Mutations in a minibinder against alkyl hydroperoxide reductase E

The target was alkyl hydroperoxide reductase E from Actinomycetota.

Target sequence: MAVEVGDKAPDFELKDQHGQPVKLSDFRGDKNVVLVFYPFAFTGVCTGELCAIRDELVPVLPDADAQVLAVSCDTMFALRVFGEQQGLEYPLLSDYWPHGAVAREYGVFDETKGCAVRGTFIIDKDGIVRWKVVNAIPDARDVNEYRQVLESL

Starting binder sequence: GREELREKMRRYFEAHRPQFLSAVELTAEDAKSPREVKKIIYLYQYFMFLAMADEMGIEISDVSRDDVRYFFRYMDENSSEELRELYRRAA

Predicted complex (target, then binder):
Amino acid sequence: MAVEVGDKAPDFELKDQHGQPVKLSDFRGDKNVVLVFYPFAFTGVCTGELCAIRDELVPVLPDADAQVLAVSCDTMFALRVFGEQQGLEYPLLSDYWPHGAVAREYGVFDETKGCAVRGTFIIDKDGIVRWKVVNAIPDARDVNEYRQVLESL
Amino acid sequence: GREELREKMRRYFEAHRPQFLSAVELTAEDAKSPREVKKIIYLYQYFMFLAMADEMGIEISDVSRDDVRYFFRYMDENSSEELRELYRRAA
């Protein structure tokens, strides 16, 4: 079952690219969360989206009391290399083991490809999903929509 | 022993085969030479080895070079159709 607007976002704990645990519920009461699922590190569309987040969204996150969490089924070792190569400092979370478990819980896992599709969930400080978009793997998402949603919270 | 480790390696790859193939295929879409494809394949093989070692609690220094080469060869041989296609596209 896919996570829908109005649902309480399922909690999870995943390691970031540095091996550090990040739990979604740690942001409850503190920050809105932009939760970005994507297929794989190193690929063109994914790199473009994550760099756009770095350039266009991250600078305004403090004003929105917000945090970006990006999730793929890559190993944390791949994510560390990817983050260093692309200058990505926000958490890149590894949904590698159990394989795609979080993406499945959010309803954005593609069983044929073995990866997440392009799903974004914006979650308020109460842990409620306020907005979502799900695009097919070839179709880049628009970072400007994330900013607009955060401004409306 | 060695045979036990190699059986775990085979099972680990088979459990993660779809992710490995999809990652290599998508990353190699724009590869411009067979050499670039080879580098991409090696990169993902190495990442899989590290992930396996971490999940099994295995110290990397305890794995012989021969066992690592066995693992990478197993992955090559058991993905050969898909990998040959990537080399062909890049040629």

Every structure and every outcome described here came from computational prediction, and none was measured.

Mutant 1. With glutamate in place of the binder's Ala23, the mutant was predicted to bind less avidly than the starting design. Ala23, on the first helix, had rested against the target's Phe40. With glutamate there, the binder could no longer be placed reliably on the target, so there were no new contacts to inspect. Presumably a long, charged side chain was a poor match for a spot where a methyl group had met an aromatic ring. We kept the starting sequence as the working design.

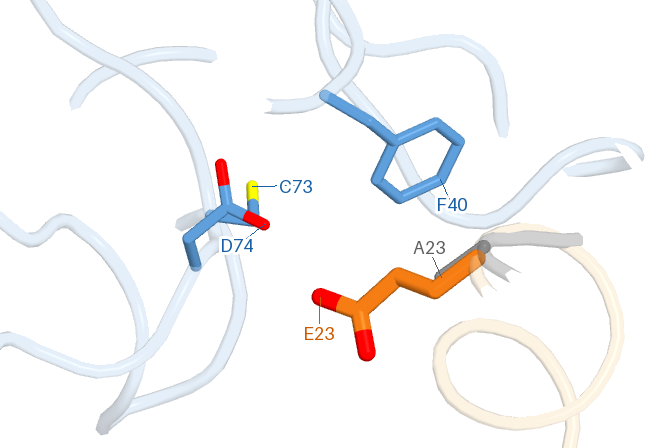
Glutamate in place of Ala23 near the target's Phe40, Cys73 and Asp74, with the old side chain in gray, the new one in orange and target residues in blue. Throughout, dashed lines are the polar contacts of just the one model drawn; only those that persist from model to model count as bonds in the text.

Mutant 2. Let's talk about methionine in place of His16, also on the binder's first helix. It helped predicted binding. Histidine had leaned only on the target's Tyr96, whereas methionine reached Trp97 and His99 as well. The binder's Tyr12 and Ala15 also settled against Trp97, although Tyr12 gave up its hydrogen bond to Tyr96 and the binder's Phe47 lost touch with the target's Phe42 and Val81. A flexible, nonpolar side chain probably fitted this cluster of rings well enough to outweigh those losses. Met16 entered the working design.

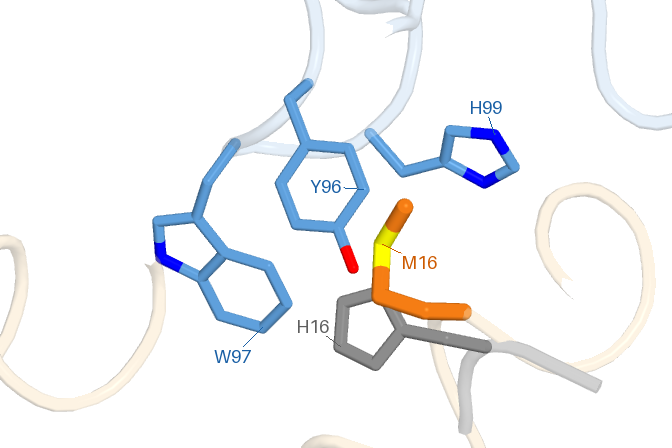
Methionine in place of His16, with the target's Tyr96, Trp97 and His99.

Mutant 3. The mutant with aspartate in place of the binder's Pro18 showed reduced binding in the prediction. Proline had grazed the target loop running from Glu111 to Gly114, and aspartate made no lasting contact. Farther along the first helix, Tyr12 and Ala15 came away from the target's Trp97, and Tyr12 from Tyr96 too, while Phe47 and Asp54 on the second helix gained packing. A negative charge near the target's Glu111 may have unsettled the first helix. Pro18 stayed.

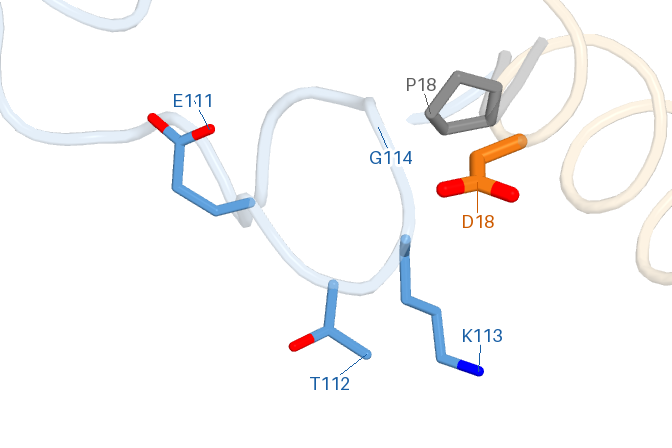
Aspartate in place of Pro18, beside the target's Glu111, Thr112, Lys113 and Gly114.

Mutant 4. Asparagine in place of the binder's Gln19 seemed to enhance predicted affinity greatly. Glutamine had lain against the target's Phe40, Cys73, Tyr96 and His99, with a hydrogen bond to the backbone of Cys73. Asparagine, one methylene shorter, kept that bond and added another to the backbone of Gly114. It nestled against His99 and Gly114, and the binder's Pro18 closed in on Gly114 too. The shorter amide apparently had the reach to bridge these backbone sites, which seemed to matter more than the packing it surrendered. We carried Asn19 forward.

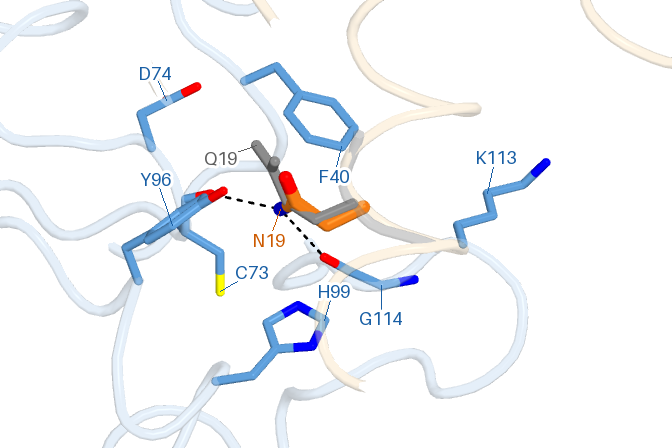
Asparagine in place of Gln19, among the target's Phe40, Cys73, Asp74, Tyr96, His99, Lys113 and Gly114.

Mutant 5. This one was built from the working design with arginine in place of Tyr44, glycine in place of Ala51 and isoleucine in place of Glu55, all on the binder's second helix. It was the stronger binder by prediction. Tyrosine had only brushed the target's Ala41 and Phe42, but arginine formed a hydrogen bond to the Ala41 backbone and a salt bridge with Asp74. Glycine gave up most of alanine's contact with the target's Thr75 and Tyr96. Isoleucine lay against both Tyr96 and Trp97, where glutamate had met only Trp97. On the first helix, Tyr12 regained its hydrogen bond to Tyr96, though it and Ala15 left Trp97. The new charge pair and the nonpolar cover for the rings were both plausible gains, but we could not divide the credit. All three mutations joined the working design.

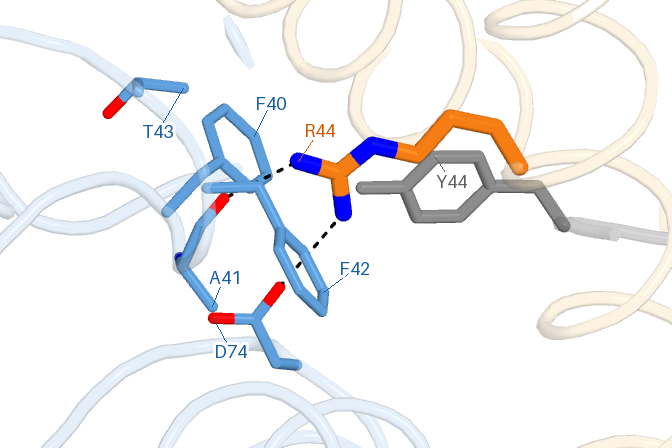
Arginine in place of Tyr44, with the target's Phe40, Ala41, Phe42, Thr43 and Asp74.

Mutant 6. With asparagine in place of the binder's Met48, the mutant was expected to bind far less avidly than the working design. Methionine had made only glancing contact with the target's Tyr96, and asparagine was similarly loose against Thr75 and Tyr96. Elsewhere, the binder's Asp30 picked up contacts with the target's Thr43 and Gly44, but Asn19 lost its hydrogen bond to the Cys73 backbone. The local contacts hardly explained so large a drop. Perhaps methionine had helped hold the helices in position. We retained Met48.

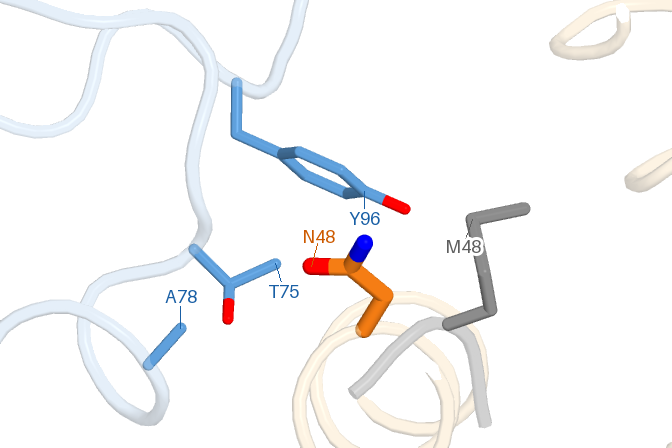
Asparagine in place of Met48, near the target's Thr75, Ala78 and Tyr96.

Mutant 7. Now consider glutamine in place of Thr27, on the binder's first helix. It made essentially no difference to predicted binding. Threonine had skimmed the target's Ala41, Phe42 and Thr43, and the longer glutamine came to rest on Phe42. That firmer contact evidently added little, and the working design kept Thr27.

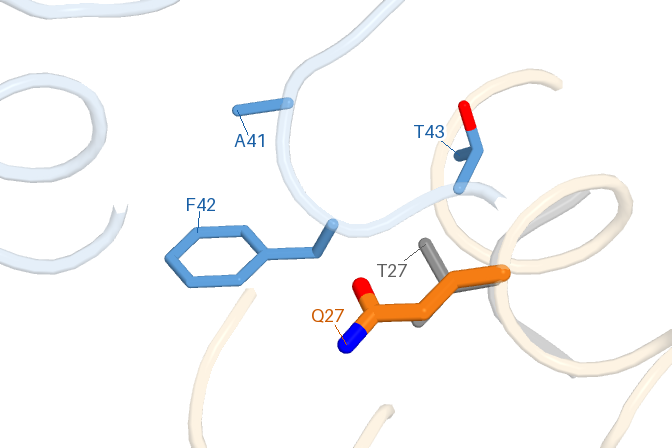
Glutamine in place of Thr27, beside the target's Ala41, Phe42 and Thr43.

Mutant 8. The binder with glutamate in place of Ala15, aspartate in place of Arg44 and alanine in place of Gly51 showed sharply reduced binding in the calculations. No trustworthy arrangement of the complex emerged. Beforehand, Ala15 had been just within reach of the target's His99, Gly51 had sat loosely by Thr75, Phe77 and Tyr96, and Arg44 had held Ala41 and Asp74. Putting a negative charge where arginine had paired with Asp74 was the obvious suspect, although the other mutations could have contributed. None was kept.

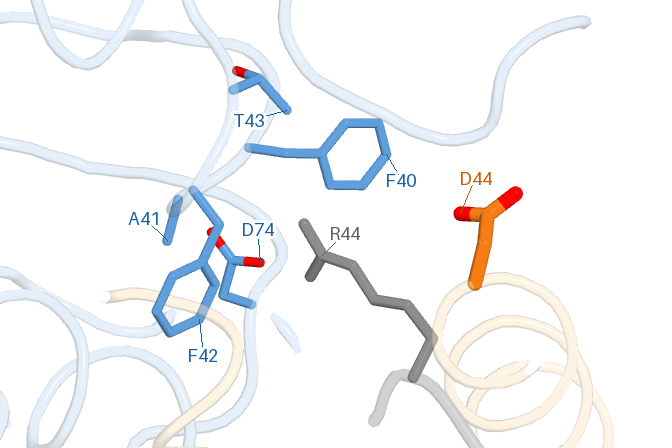
Aspartate in place of Arg44, laid onto the earlier design's pose, with the target's Phe40, Ala41, Phe42, Thr43 and Asp74.

Mutant 9. Methionine in place of the binder's Tyr12, tyrosine in place of Ser22 and lysine in place of Leu50 together seemed to diminish computed affinity. Met12 met the target's Trp97 but lacked tyrosine's hydrogen bond to Tyr96. Tyr22 still touched the target's Phe40 and Lys113 and extended to Cys115 and Ile137, but serine's hydrogen bond to the Lys113 backbone was gone. Lys50 lay on the target's Phe77, as leucine had. The binder's Asn19 also lost Phe40 and its bond to Cys73. The added bulk may not have repaid the missing hydrogen bonds, and the working design stood.

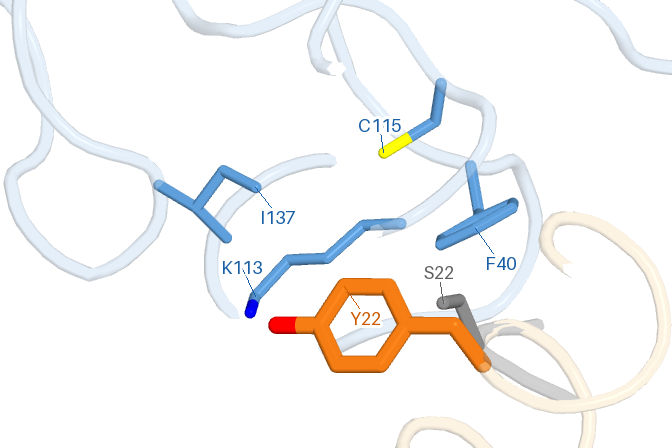
Tyrosine in place of Ser22, with the target's Phe40, Lys113, Cys115 and Ile137.

Mutant 10. Starting again from the working design, we had phenylalanine in place of Met16, arginine in place of Ile55 and arginine in place of Asp76. This was predicted to be much the weaker binder. Phe16 touched the same target rings as methionine had: Tyr96, Trp97 and His99. Arg55 kept Trp97 but lost Tyr96, and position 76, on the third helix, had no stable contact before or after. Such modest changes left the size of the drop unexplained, though a rigid ring and a charged group may both have fitted the aromatic patch less well. We dropped all three.

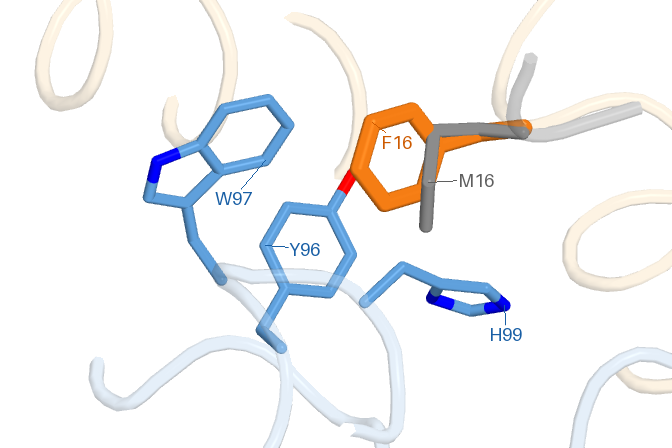
Phenylalanine in place of Met16, against the target's Tyr96, Trp97 and His99.

Mutant 11. With histidine in place of Tyr12, glycine in place of Ser22 and methionine in place of Leu26, the binder was predicted to hold the target more avidly than the working design did. His12 preserved the hydrogen bond and packing with the target's Tyr96 while adding Trp97. Gly22 gave up serine's bond to the Lys113 backbone and only grazed that residue and Phe40. Met26 stayed on the target's Phe40 and exchanged Thr43 for the nonpolar Pro39 and Ile137. The binder's Ala15 returned to Trp97, and Asn19 traded Phe40 for Tyr96 and His99. The first helix may have seated better as a whole, and all three mutations were carried forward.

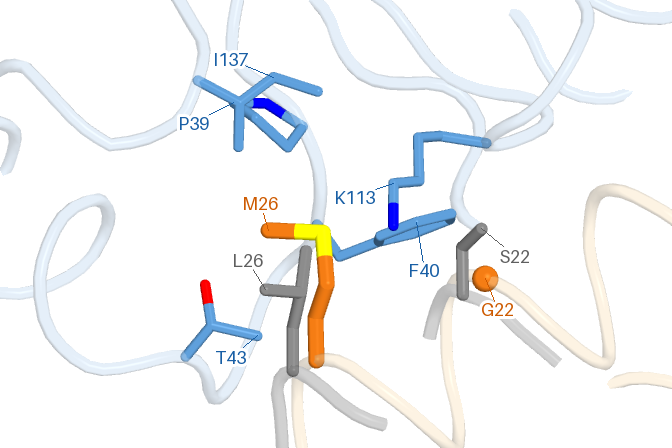
Methionine in place of Leu26 and glycine in place of Ser22, with the target's Pro39, Phe40, Thr43, Lys113 and Ile137.

Mutant 12. Let's turn to lysine in place of Arg44, phenylalanine in place of Leu50 and phenylalanine in place of Ile55, on the binder's second helix. Together they hurt predicted binding severely. The phenylalanines kept their predecessors' target partners, Phe77 for position 50 and Tyr96 and Trp97 for position 55. Lysine, despite its positive charge, made neither the salt bridge to Asp74 nor the bond to the Ala41 backbone. This suggested that arginine's reach and branched guanidinium group mattered, though the bulkier rings might have shared the blame. The working design was unchanged.

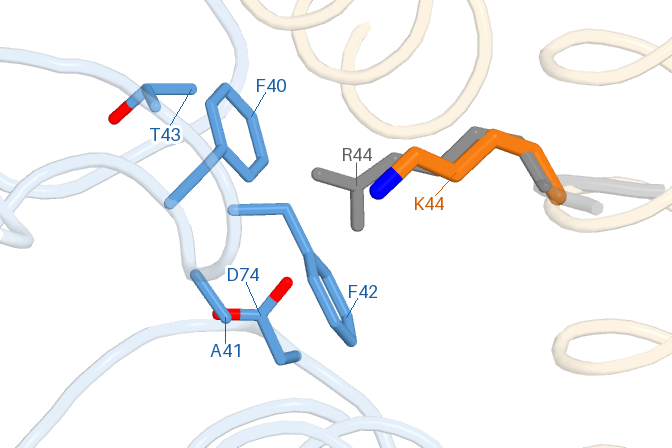
Lysine in place of Arg44, near the target's Phe40, Ala41, Phe42, Thr43 and Asp74.

Mutant 13. The binder with serine in place of Pro18, proline in place of Leu50 and phenylalanine in place of Ile55 showed lower modelled affinity. Serine, like proline before it, only skirted the target's loop from Glu111 to Gly114. Pro50 still met the target's Phe77, and Phe55 still met Tyr96 and Trp97. The binder's Phe47 gained a backbone hydrogen bond to the target's Thr75, but Asp54 lost both Phe77 and a salt bridge with the target's Lys15. Proline within a helix breaks the backbone hydrogen bonding, so it may have displaced Asp54 one turn away. We kept none of these.

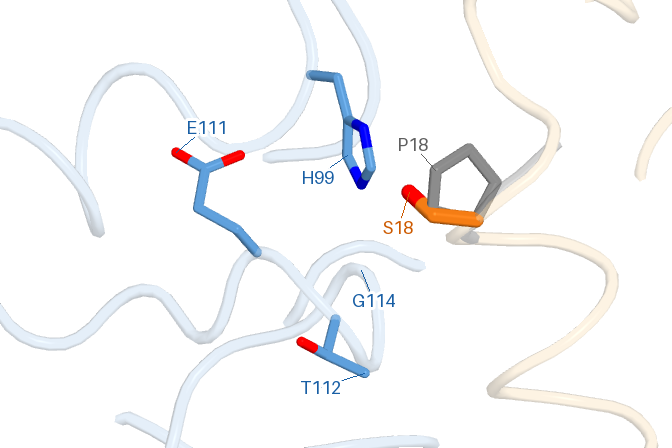
Serine in place of Pro18, with the target's His99, Glu111, Thr112 and Gly114.

Mutant 14. Methionine in place of the binder's His12, tyrosine in place of Ala15 and asparagine in place of Arg44 appeared to weaken predicted binding. Met12 once more touched the target's Trp97 without bonding to Tyr96. Tyr15 added His99 to the Trp97 contact that alanine had made, but the binder's Asn19 lost Tyr96 and its hydrogen bond to His99. Asn44, short and neutral, let go of the target's Ala41 and Asp74. The lost polar links probably outweighed the extra ring, and the working design stayed.

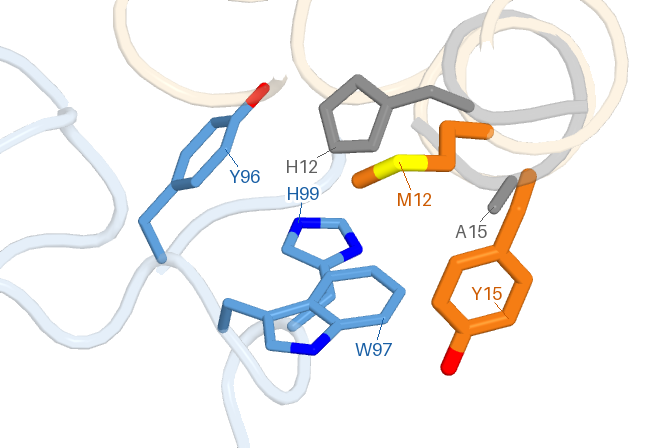
Tyrosine in place of Ala15 and methionine in place of His12, with the target's Tyr96, Trp97 and His99.

Mutant 15. This mutant came from the working design with aspartate in place of Glu25, on the first helix. By prediction it was neither appreciably stronger nor weaker. Glutamate had scarcely reached the target's Lys113, while aspartate formed a salt bridge with it. A charge pair that remains exposed to water often contributes little, which may have been the case here. Glu25 remained.

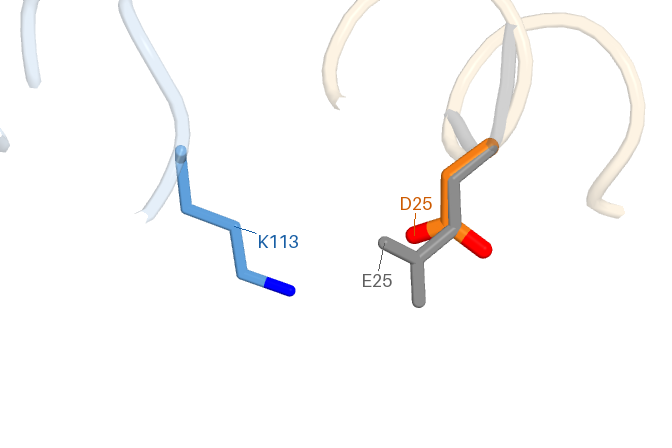
Aspartate in place of Glu25, beside the target's Lys113.

Mutant 16. With histidine in place of Met16, leucine in place of Met26 and histidine in place of Arg44, the binder was expected to be far less avid than the working design. His16 kept the target's Tyr96 and His99 but lost Trp97, as did the binder's His12 and Ala15. Leu26 slipped from the target's Pro39 and Ile137 back to Thr43, still touching Phe40. His44 merely brushed Phe42, with no link to Ala41 or Asp74, and the binder's Asn19 lost its bond to Cys73. With both helices giving up contacts, no single mutation could take the blame, and none was kept.

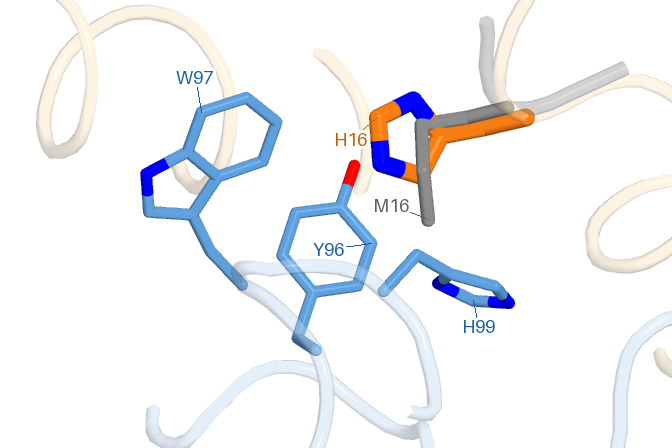
Histidine in place of Met16, with the target's Tyr96, Trp97 and His99.

The best design overall was mutant 11, predicted to bind far better than the starting design, with a confidently modelled interface. It differed from the start by His12, Met16, Asn19, Gly22, Met26, Arg44, Gly51 and Ile55.

Final binder sequence: GREELREKMRRHFEAMRPNFLGAVEMTAEDAKSPREVKKIIYLRQYFMFLGMADIMGIEISDVSRDDVRYFFRYMDENSSEELRELYRRAA

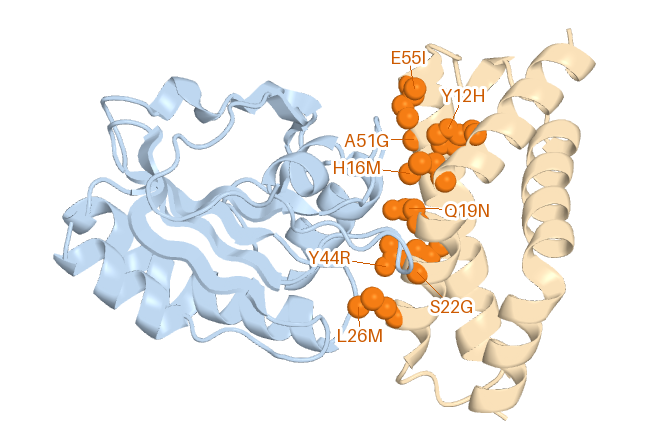
The whole final complex, with the target in pale blue, the binder in pale orange and the side chains that differ from the start as orange spheres.

So what did this target want? The predictions favored covering its Tyr96, Trp97 and His99 with a flexible, nonpolar methionine at binder position 16, supported by Ala15, Met48, Ile55 and a hydrogen-bonding ring at position 12. They favored a short amide at 19, bonded to the backbone of the target's Cys73 and Gly114, and arginine at 44, engaging the target's Ala41 and Asp74. Around the target's Phe40, they favored a small alanine at 23 and methionine at 26. The binder's Phe47, Leu50 and Asp54 covered the target's Phe77, with Asp54 also pairing with Lys15. The support for Met16 and Asn19 was the most direct, since each improved predicted binding on its own, while the other adopted mutations arrived in groups.

The predictions disfavored an acidic side chain at binder position 18 or 23 and asparagine at 48. Every mutant that replaced Arg44, Leu50 or Ile55 also fared worse, though always with other mutations present. Extra contacts at positions 25 and 27 brought no clear predicted benefit.